The target was a MoaF-like domain-containing protein from Pseudomonadota, possibly a single domain of it. Its site was a surface of strands rich in aromatic and aliphatic side chains, bordered by loops.

Target sequence: MENQSPDTKPLFAGRSFRVDYEGLSAHNCYAEDGATIRYEIVSGPYAGASGEARCLWQQVGDGVYAISWQEADGATVVHLDDFVRGRSRAFFTAADLSFYRMVGALTALPE

Starting nanobody: EVQLVESGGRLVRTGGSLRLSCAASGYTVNSSAMGWFRQAPGKEREVVAAIGKRSGSTWYADSVKGRFTISRDNAKNTVYLQMNSLKPEDTAVYYCARITGGYGPVPSEERADYWGQGTQVTVSS

Here is the predicted structure of the unmutated complex.
Amino acid sequence: MENQSPDTKPLFAGRSFRVDYEGLSAHNCYAEDGATIRYEIVSGPYAGASGEARCLWQQVGDGVYAISWQEADGATVVHLDDFVRGRSRAFFTAADLSFYRMVGALTALPE
Amino acid sequence: EVQLVESGGRLVRTGGSLRLSCAASGYTVNSSAMGWFRQAPGKEREVVAAIGKRSGSTWYADSVKGRFTISRDNAKNTVYLQMNSLKPEDTAVYYCARITGGYGPVPSEERADYWGQGTQVTVSS
Repeated sequence: MENQSPDTKPLFAGRSFRVDYEGLSAHNCYAEDGATIRYEIVSGPYAGASGEARCLWQQVGDGVYAISWQEADGATVVHLDDFVRGRSRAFFTAADLSFYRMVGALTALPE
Repeated sequence: EVQLVESGGRLVRTGGSLRLSCAASGYTVNSSAMGWFRQAPGKEREVVAAIGKRSGSTWYADSVKGRFTISRDNAKNTVYLQMNSLKPEDTAVYYCARITGGYGPVPSEERADYWGQGTQVTVSS
């Protein structure tokens, strides 16, 4: 599945956000076209790590997006992000197939 | 080349304390996340504690929370595991590892790229 047409820019394009889940907080920074995430881990076991991935997105509601990418080790990350209400649900499948569901706050960061 | 050398493992009695050291060479310990793992006889290796690149960013397995403390001394290029209130179930070979982190809520050995050879901790009654 590819991202939506060029005439439909996602709300998060060119912006940065903090997510706060139990056991994991991160700063998620999206490229101007919304197709690349750069992240920094703020708390949790990987605090201080950063990464970059091509992400795919789909708008699934008013201000609500599914955003997904794959880590270099094969782990998968899917966010269901409500940018209007400031809430994120994340679905994480580790390389060893362990599965985690996380819920938390989604907060816009200054530019 | 990156090398990690653990030391300090020995026999201690239940309730005792022990500090493990992980001396690094070939890189600086504050340039990555670092973790302590352990493997008891007949069990899979499990993550015990991790420390991120940022000061004060630590993680602990529930089984050791409040008893173990991970720390880093950048001047000595060394990571420590202070183990207090030791129990027989803490008996294991302890490994330190450099963690090439990523997105995820729990540390895993799939993200560790360099390992020490391990140090034996034995807790007797």

The nanobody's CDR3 lay across the strands, near target Tyr39, Trp69, Glu71 and Phe92, while both CDR2 and CDR3 met the target loop around Pro45 and Tyr46. Numbering is sequential along each chain and follows no antibody scheme. Each variant was made from, and compared with, the best design so far, called the template. Every structure and outcome here was computed, and none was measured.

## Variant 1: Gly102Asn

Gly102 in CDR3 only grazed target Tyr39, Ile41, Tyr46, Ala49 and Glu71. With asparagine there, the variant scored far below the template. It could not be placed reliably on the target, which suggested that the glycine sat in too tight a space for an amide side chain.

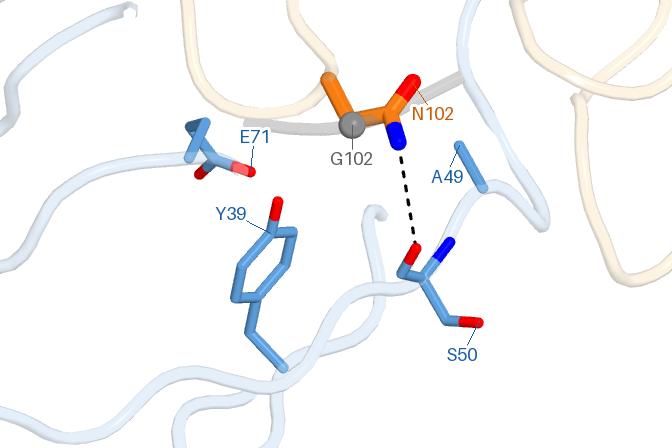
Gly102Asn, with the old residue in gray, the new one in orange and target Tyr39, Ala49, Ser50 and Glu71 in blue. Dashes in these pictures mark polar contacts in a single prediction; the text goes by what most predictions agree on, which may be fewer bonds.

## Variant 2: Tyr103Phe

Tyr103 in CDR3 filled a pocket whose lining included target Leu24, Ala26, Tyr39, Ile41, Trp69 and Val77, and it hydrogen-bonded to target Asn28. Removing its hydroxyl caused a large predicted loss. No dependable binding mode remained, so the bond to Asn28 probably helped fix the ring in this mostly nonpolar pocket.

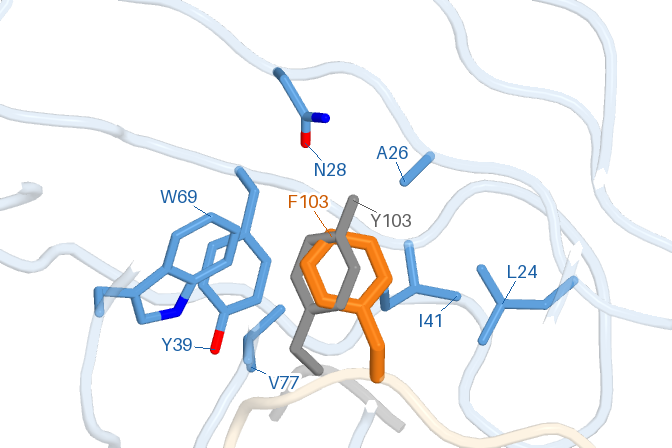
Tyr103Phe among target Leu24, Asn28, Tyr39 and Trp69.

## Variant 3: Gly52Asp

Gly52 in CDR2 made glancing contact with target Ala47. The aspartate variant ranked far lower. Its placement was uncertain, perhaps because a carboxylate pressed against the target loop would lose water without gaining a charged partner.

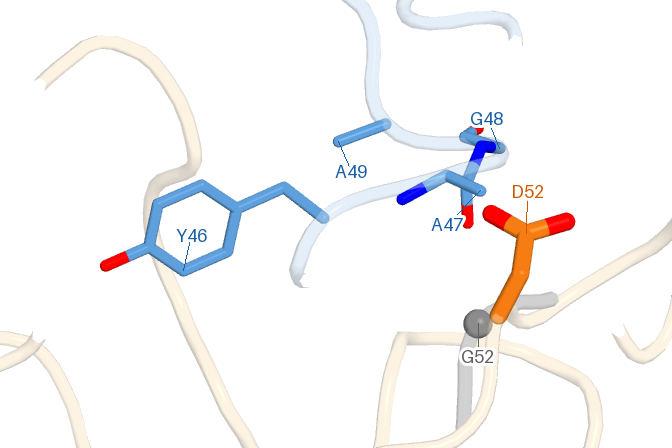
Gly52Asp laid onto the template's pose, beside target Tyr46, Ala47, Gly48 and Ala49.

## Variant 4: Gly102Phe

Phenylalanine put a ring at binder Gly102, close to target Tyr39 and Tyr46. The predicted effect was strongly negative, and no convincing complex emerged. Since polar and aromatic replacements fared alike, the likely constraint was space, or a backbone conformation that favors glycine.

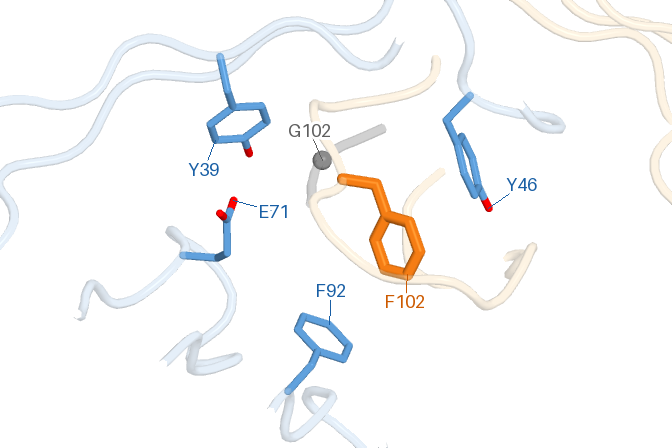
Gly102Phe with target Tyr39, Tyr46, Glu71 and Phe92.

## Variant 5: Glu110Ser

Glu110 in CDR3 sat near another negative charge, target Asp96. Substituting serine was expected to enhance affinity, and this variant became the template. Ser110 rested against target Asp73 and hydrogen-bonded to it. The gain plausibly came both from that bond and from relief of the repulsion.

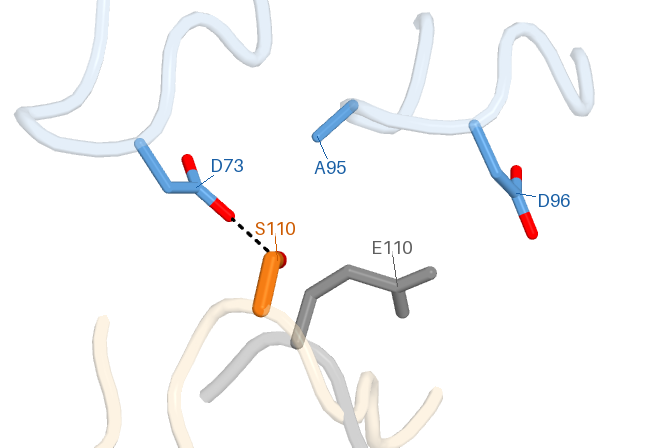
Glu110Ser near target Asp73, Ala95 and Asp96.

## Variant 6: Tyr103Val

Besides filling its pocket, binder Tyr103 bonded through its backbone to target Tyr39 and Glu71. Valine scored far below the new template and left the nanobody without a well-defined position. A short, branched side chain presumably could neither fill the cavity nor reach target Asn28.

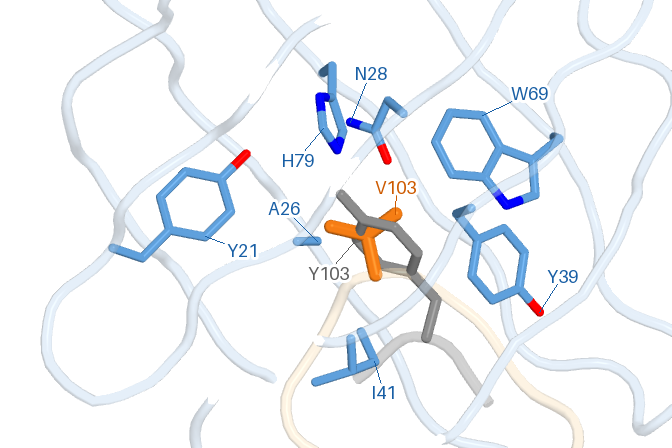
Tyr103Val among target Tyr21, Asn28, Tyr39, Trp69 and His79.

## Variant 7: Gly101Asp

Gly101 in CDR3 lightly brushed target Tyr46 and Ala49. Aspartate brought a predicted gain and was carried forward. Asp101 lay against Ala49 and hydrogen-bonded to the backbone of target Ser50, while binder Arg111 gained a bond to Tyr46. The side chain apparently gave CDR3 an extra hold on a target strand.

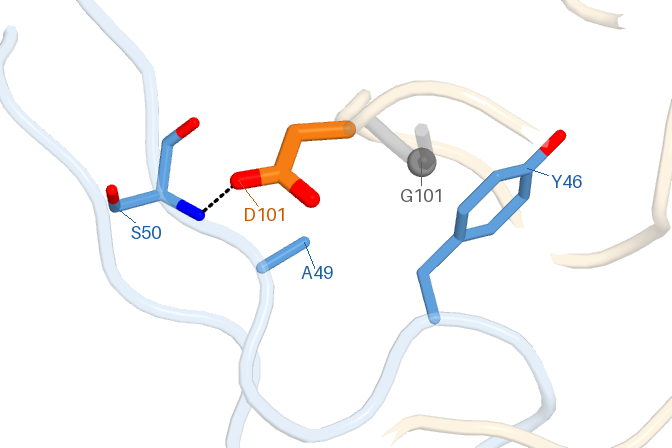
Gly101Asp beside target Tyr46, Ala49 and Ser50.

## Variant 8: Pro105Ile

Pro105 in CDR3 nestled against target Phe92, Tyr100 and Met102. Isoleucine was expected to reduce affinity sharply. It touched target Leu24 and Met102 but neither aromatic ring. The backbones of binder Val106 and Ser108 lost their bonds to target Tyr46, and binder Ser110 its packing against Asp73, suggesting that proline had shaped the loop beyond it.

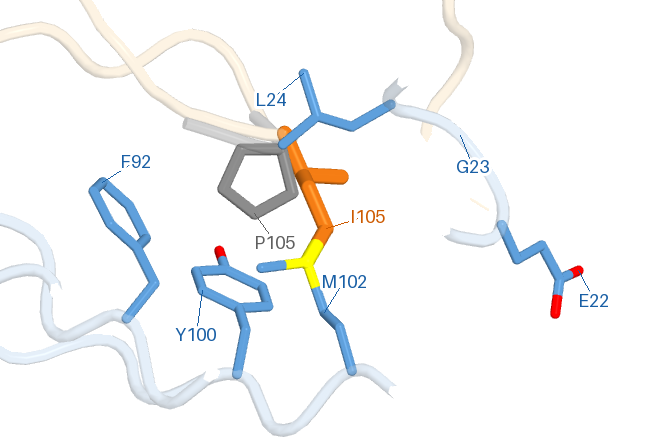
Pro105Ile with target Leu24, Phe92, Tyr100 and Met102.

## Variant 9: Ser110Thr

Threonine added a methyl group to binder Ser110, the hydrogen-bond partner of target Asp73. This variant ranked lower. Thr110 kept the bond but leaned on target Ala95 instead of Asp73, so the branch may have made for a less comfortable fit.

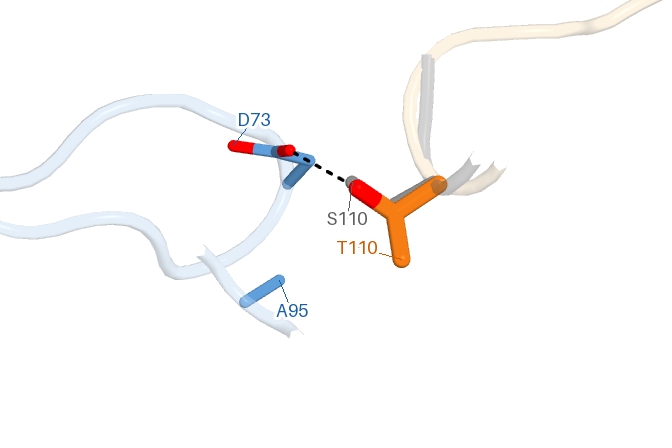
Ser110Thr near target Asp73 and Ala95.

## Variant 10: Pro105Leu

Leucine replaced binder Pro105 on the patch of target Phe92, Tyr100 and Met102. The result was a predicted loss, though smaller than with isoleucine. Leu105 retained Tyr100 and Met102 and reached target Gly23, but gave up Phe92. Hydrophobic bulk seemed a poor substitute for proline's compact ring.

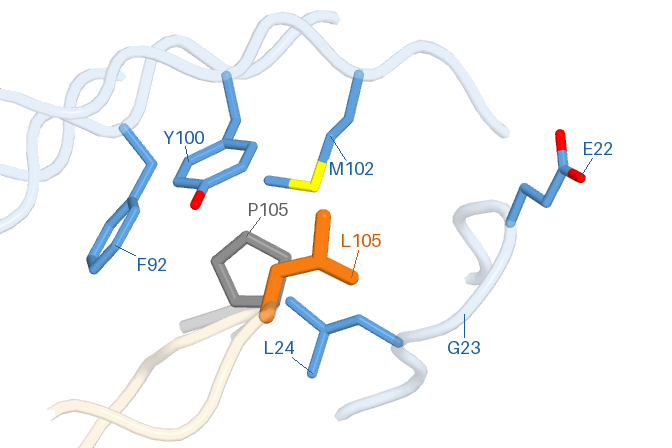
Pro105Leu with target Gly23, Phe92, Tyr100 and Met102.

## Variant 11: Gly52Ala

In the current template, binder Gly52 skimmed target Pro45 and Ala47. The alanine variant scored above it and took its place. Ala52 settled against Ala47, although binder Lys53 lost its main-chain bond to that residue. A methyl group probably filled a gap unsuited to the larger, charged aspartate.

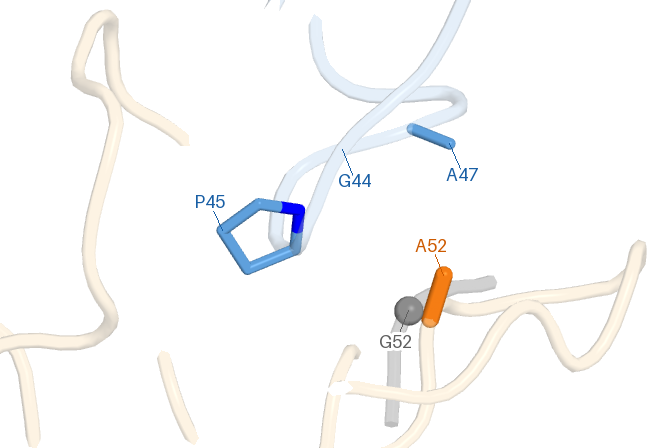
Gly52Ala beside target Gly44, Pro45 and Ala47.

## Variant 12: Tyr103Thr

Threonine kept a hydroxyl at binder position 103 but removed the ring that spanned the pocket to target Asn28. The predicted loss was large. Thr103 touched only target Tyr39, Ile41 and Glu71, bonding to the last, and binder Asp101 and Val106 lost their hydrogen bonds. New contacts elsewhere, including a bond from binder Ser57 to the backbone of target Gly44, apparently could not offset the vacated pocket.

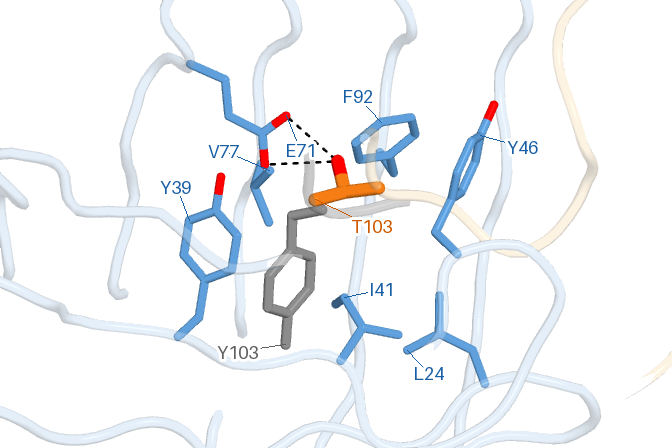
Tyr103Thr among target Leu24, Tyr39, Ile41, Glu71 and Val77.

## Variant 13: Lys53Val

Lys53 in CDR2 lay along target Gly48 and hydrogen-bonded to its backbone. Valine ranked much lower. It made no persistent contact with the target, and binder Asp101 and Ser110 each lost an interaction. Lysine's reach and hydrogen bonding probably helped seat both binder loops.

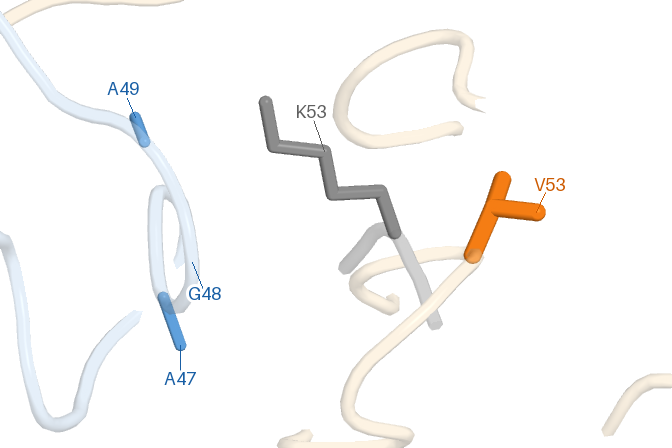
Lys53Val beside target Ala47, Gly48 and Ala49.

## Variant 14: Asp101Tyr

Binder Asp101 contacted target Ala49 and the backbone of Ser50. For tyrosine, the predicted effect was strongly negative. The ring went to target Asp73 instead, while binder Lys53 lost its bond to Gly48 and binder Tyr103 its contacts with Glu71. The added bulk seemed to shift the surrounding interface.

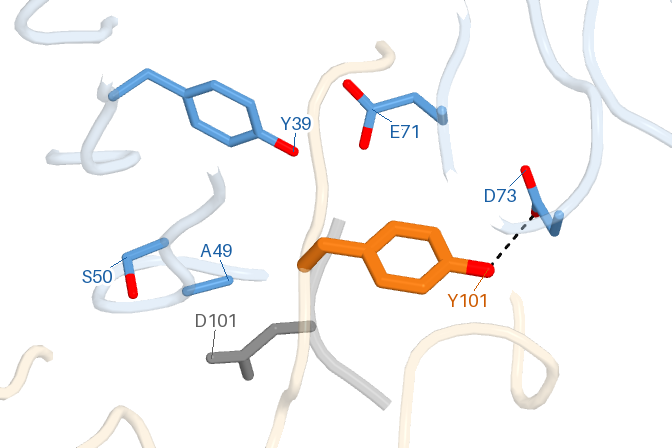
Asp101Tyr with target Ala49, Ser50, Glu71 and Asp73.

## Variant 15: Trp59Ser

Trp59 in CDR2 rested on target Pro45. Shrinking it to serine was expected to reduce affinity greatly. Ser59 still touched Pro45, but binder Val106 and Ser108 lost their backbone bonds to target Tyr46. The broad indole may have braced that target loop against CDR3.

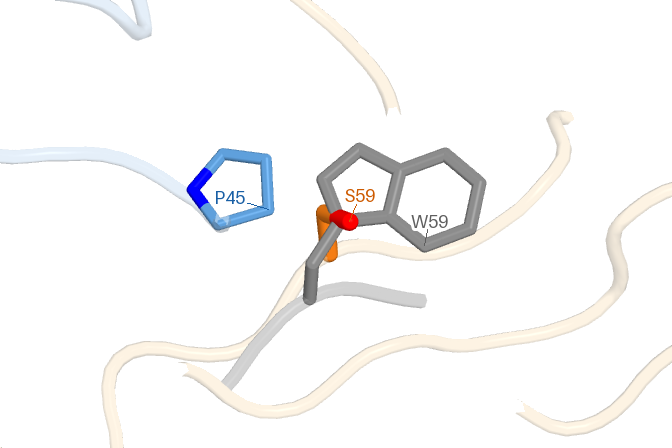
Trp59Ser next to target Pro45.

## Variant 16: Arg111Val

Arg111 in CDR3 formed salt bridges with target Glu71 and Asp73, and both lay against and bonded to target Tyr46. The valine variant scored far below the template. No trustworthy arrangement of the complex was found, consistent with the loss of a long cation that paired with both acids.

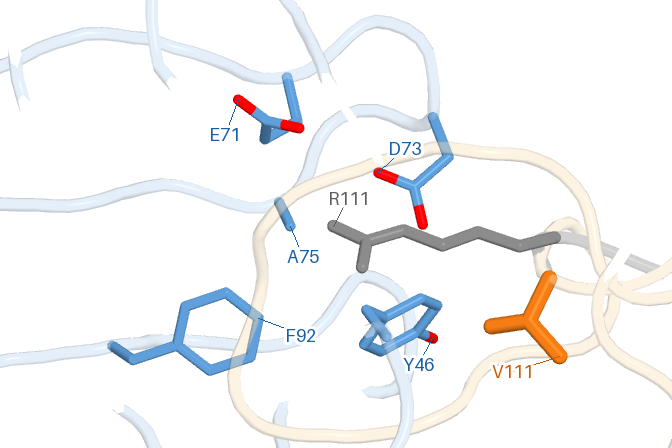
Arg111Val laid onto the template's pose, with target Tyr46, Glu71 and Asp73.

## The best design and what the target favors

The best design was Gly52Ala + Gly101Asp + Glu110Ser. It ranked far higher than the starting nanobody, and its interface was predicted with confidence.

Final sequence: EVQLVESGGRLVRTGGSLRLSCAASGYTVNSSAMGWFRQAPGKEREVVAAIAKRSGSTWYADSVKGRFTISRDNAKNTVYLQMNSLKPEDTAVYYCARITDGYGPVPSESRADYWGQGTQVTVSS

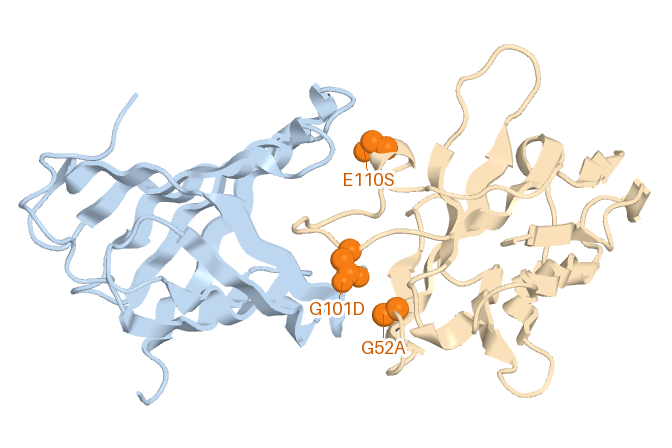
The whole final complex, with the target in pale blue, the binder in pale orange and the side chains of Ala52, Asp101 and Ser110 as orange spheres.

The predictions favored a binder anchored by CDR3. Position 103 called for tyrosine, with its ring in the hydrophobic pocket and its hydroxyl at target Asn28, supported by glycine at 102 and proline at 105. At the acidic edge of the site, binder Arg111 paired with target Glu71 and Asp73, and a small, neutral hydrogen-bond donor suited position 110. Along the target stretch from Pro45 to Ser50, the preferred binder residues were a broad aromatic at 59, alanine at 52, and side chains that bonded to the target backbone, lysine at 53 and aspartate at 101.

The predictions disfavored an acid near target Asp96 or at binder position 52, added bulk at 102, a large ring at 101, and shorter side chains at 53, 59, 103 or 111. Several large predicted losses also came with broken hydrogen bonds away from the substitution, notably at target Tyr46, so the favored side chains were those that fitted locally while leaving that network largely in place.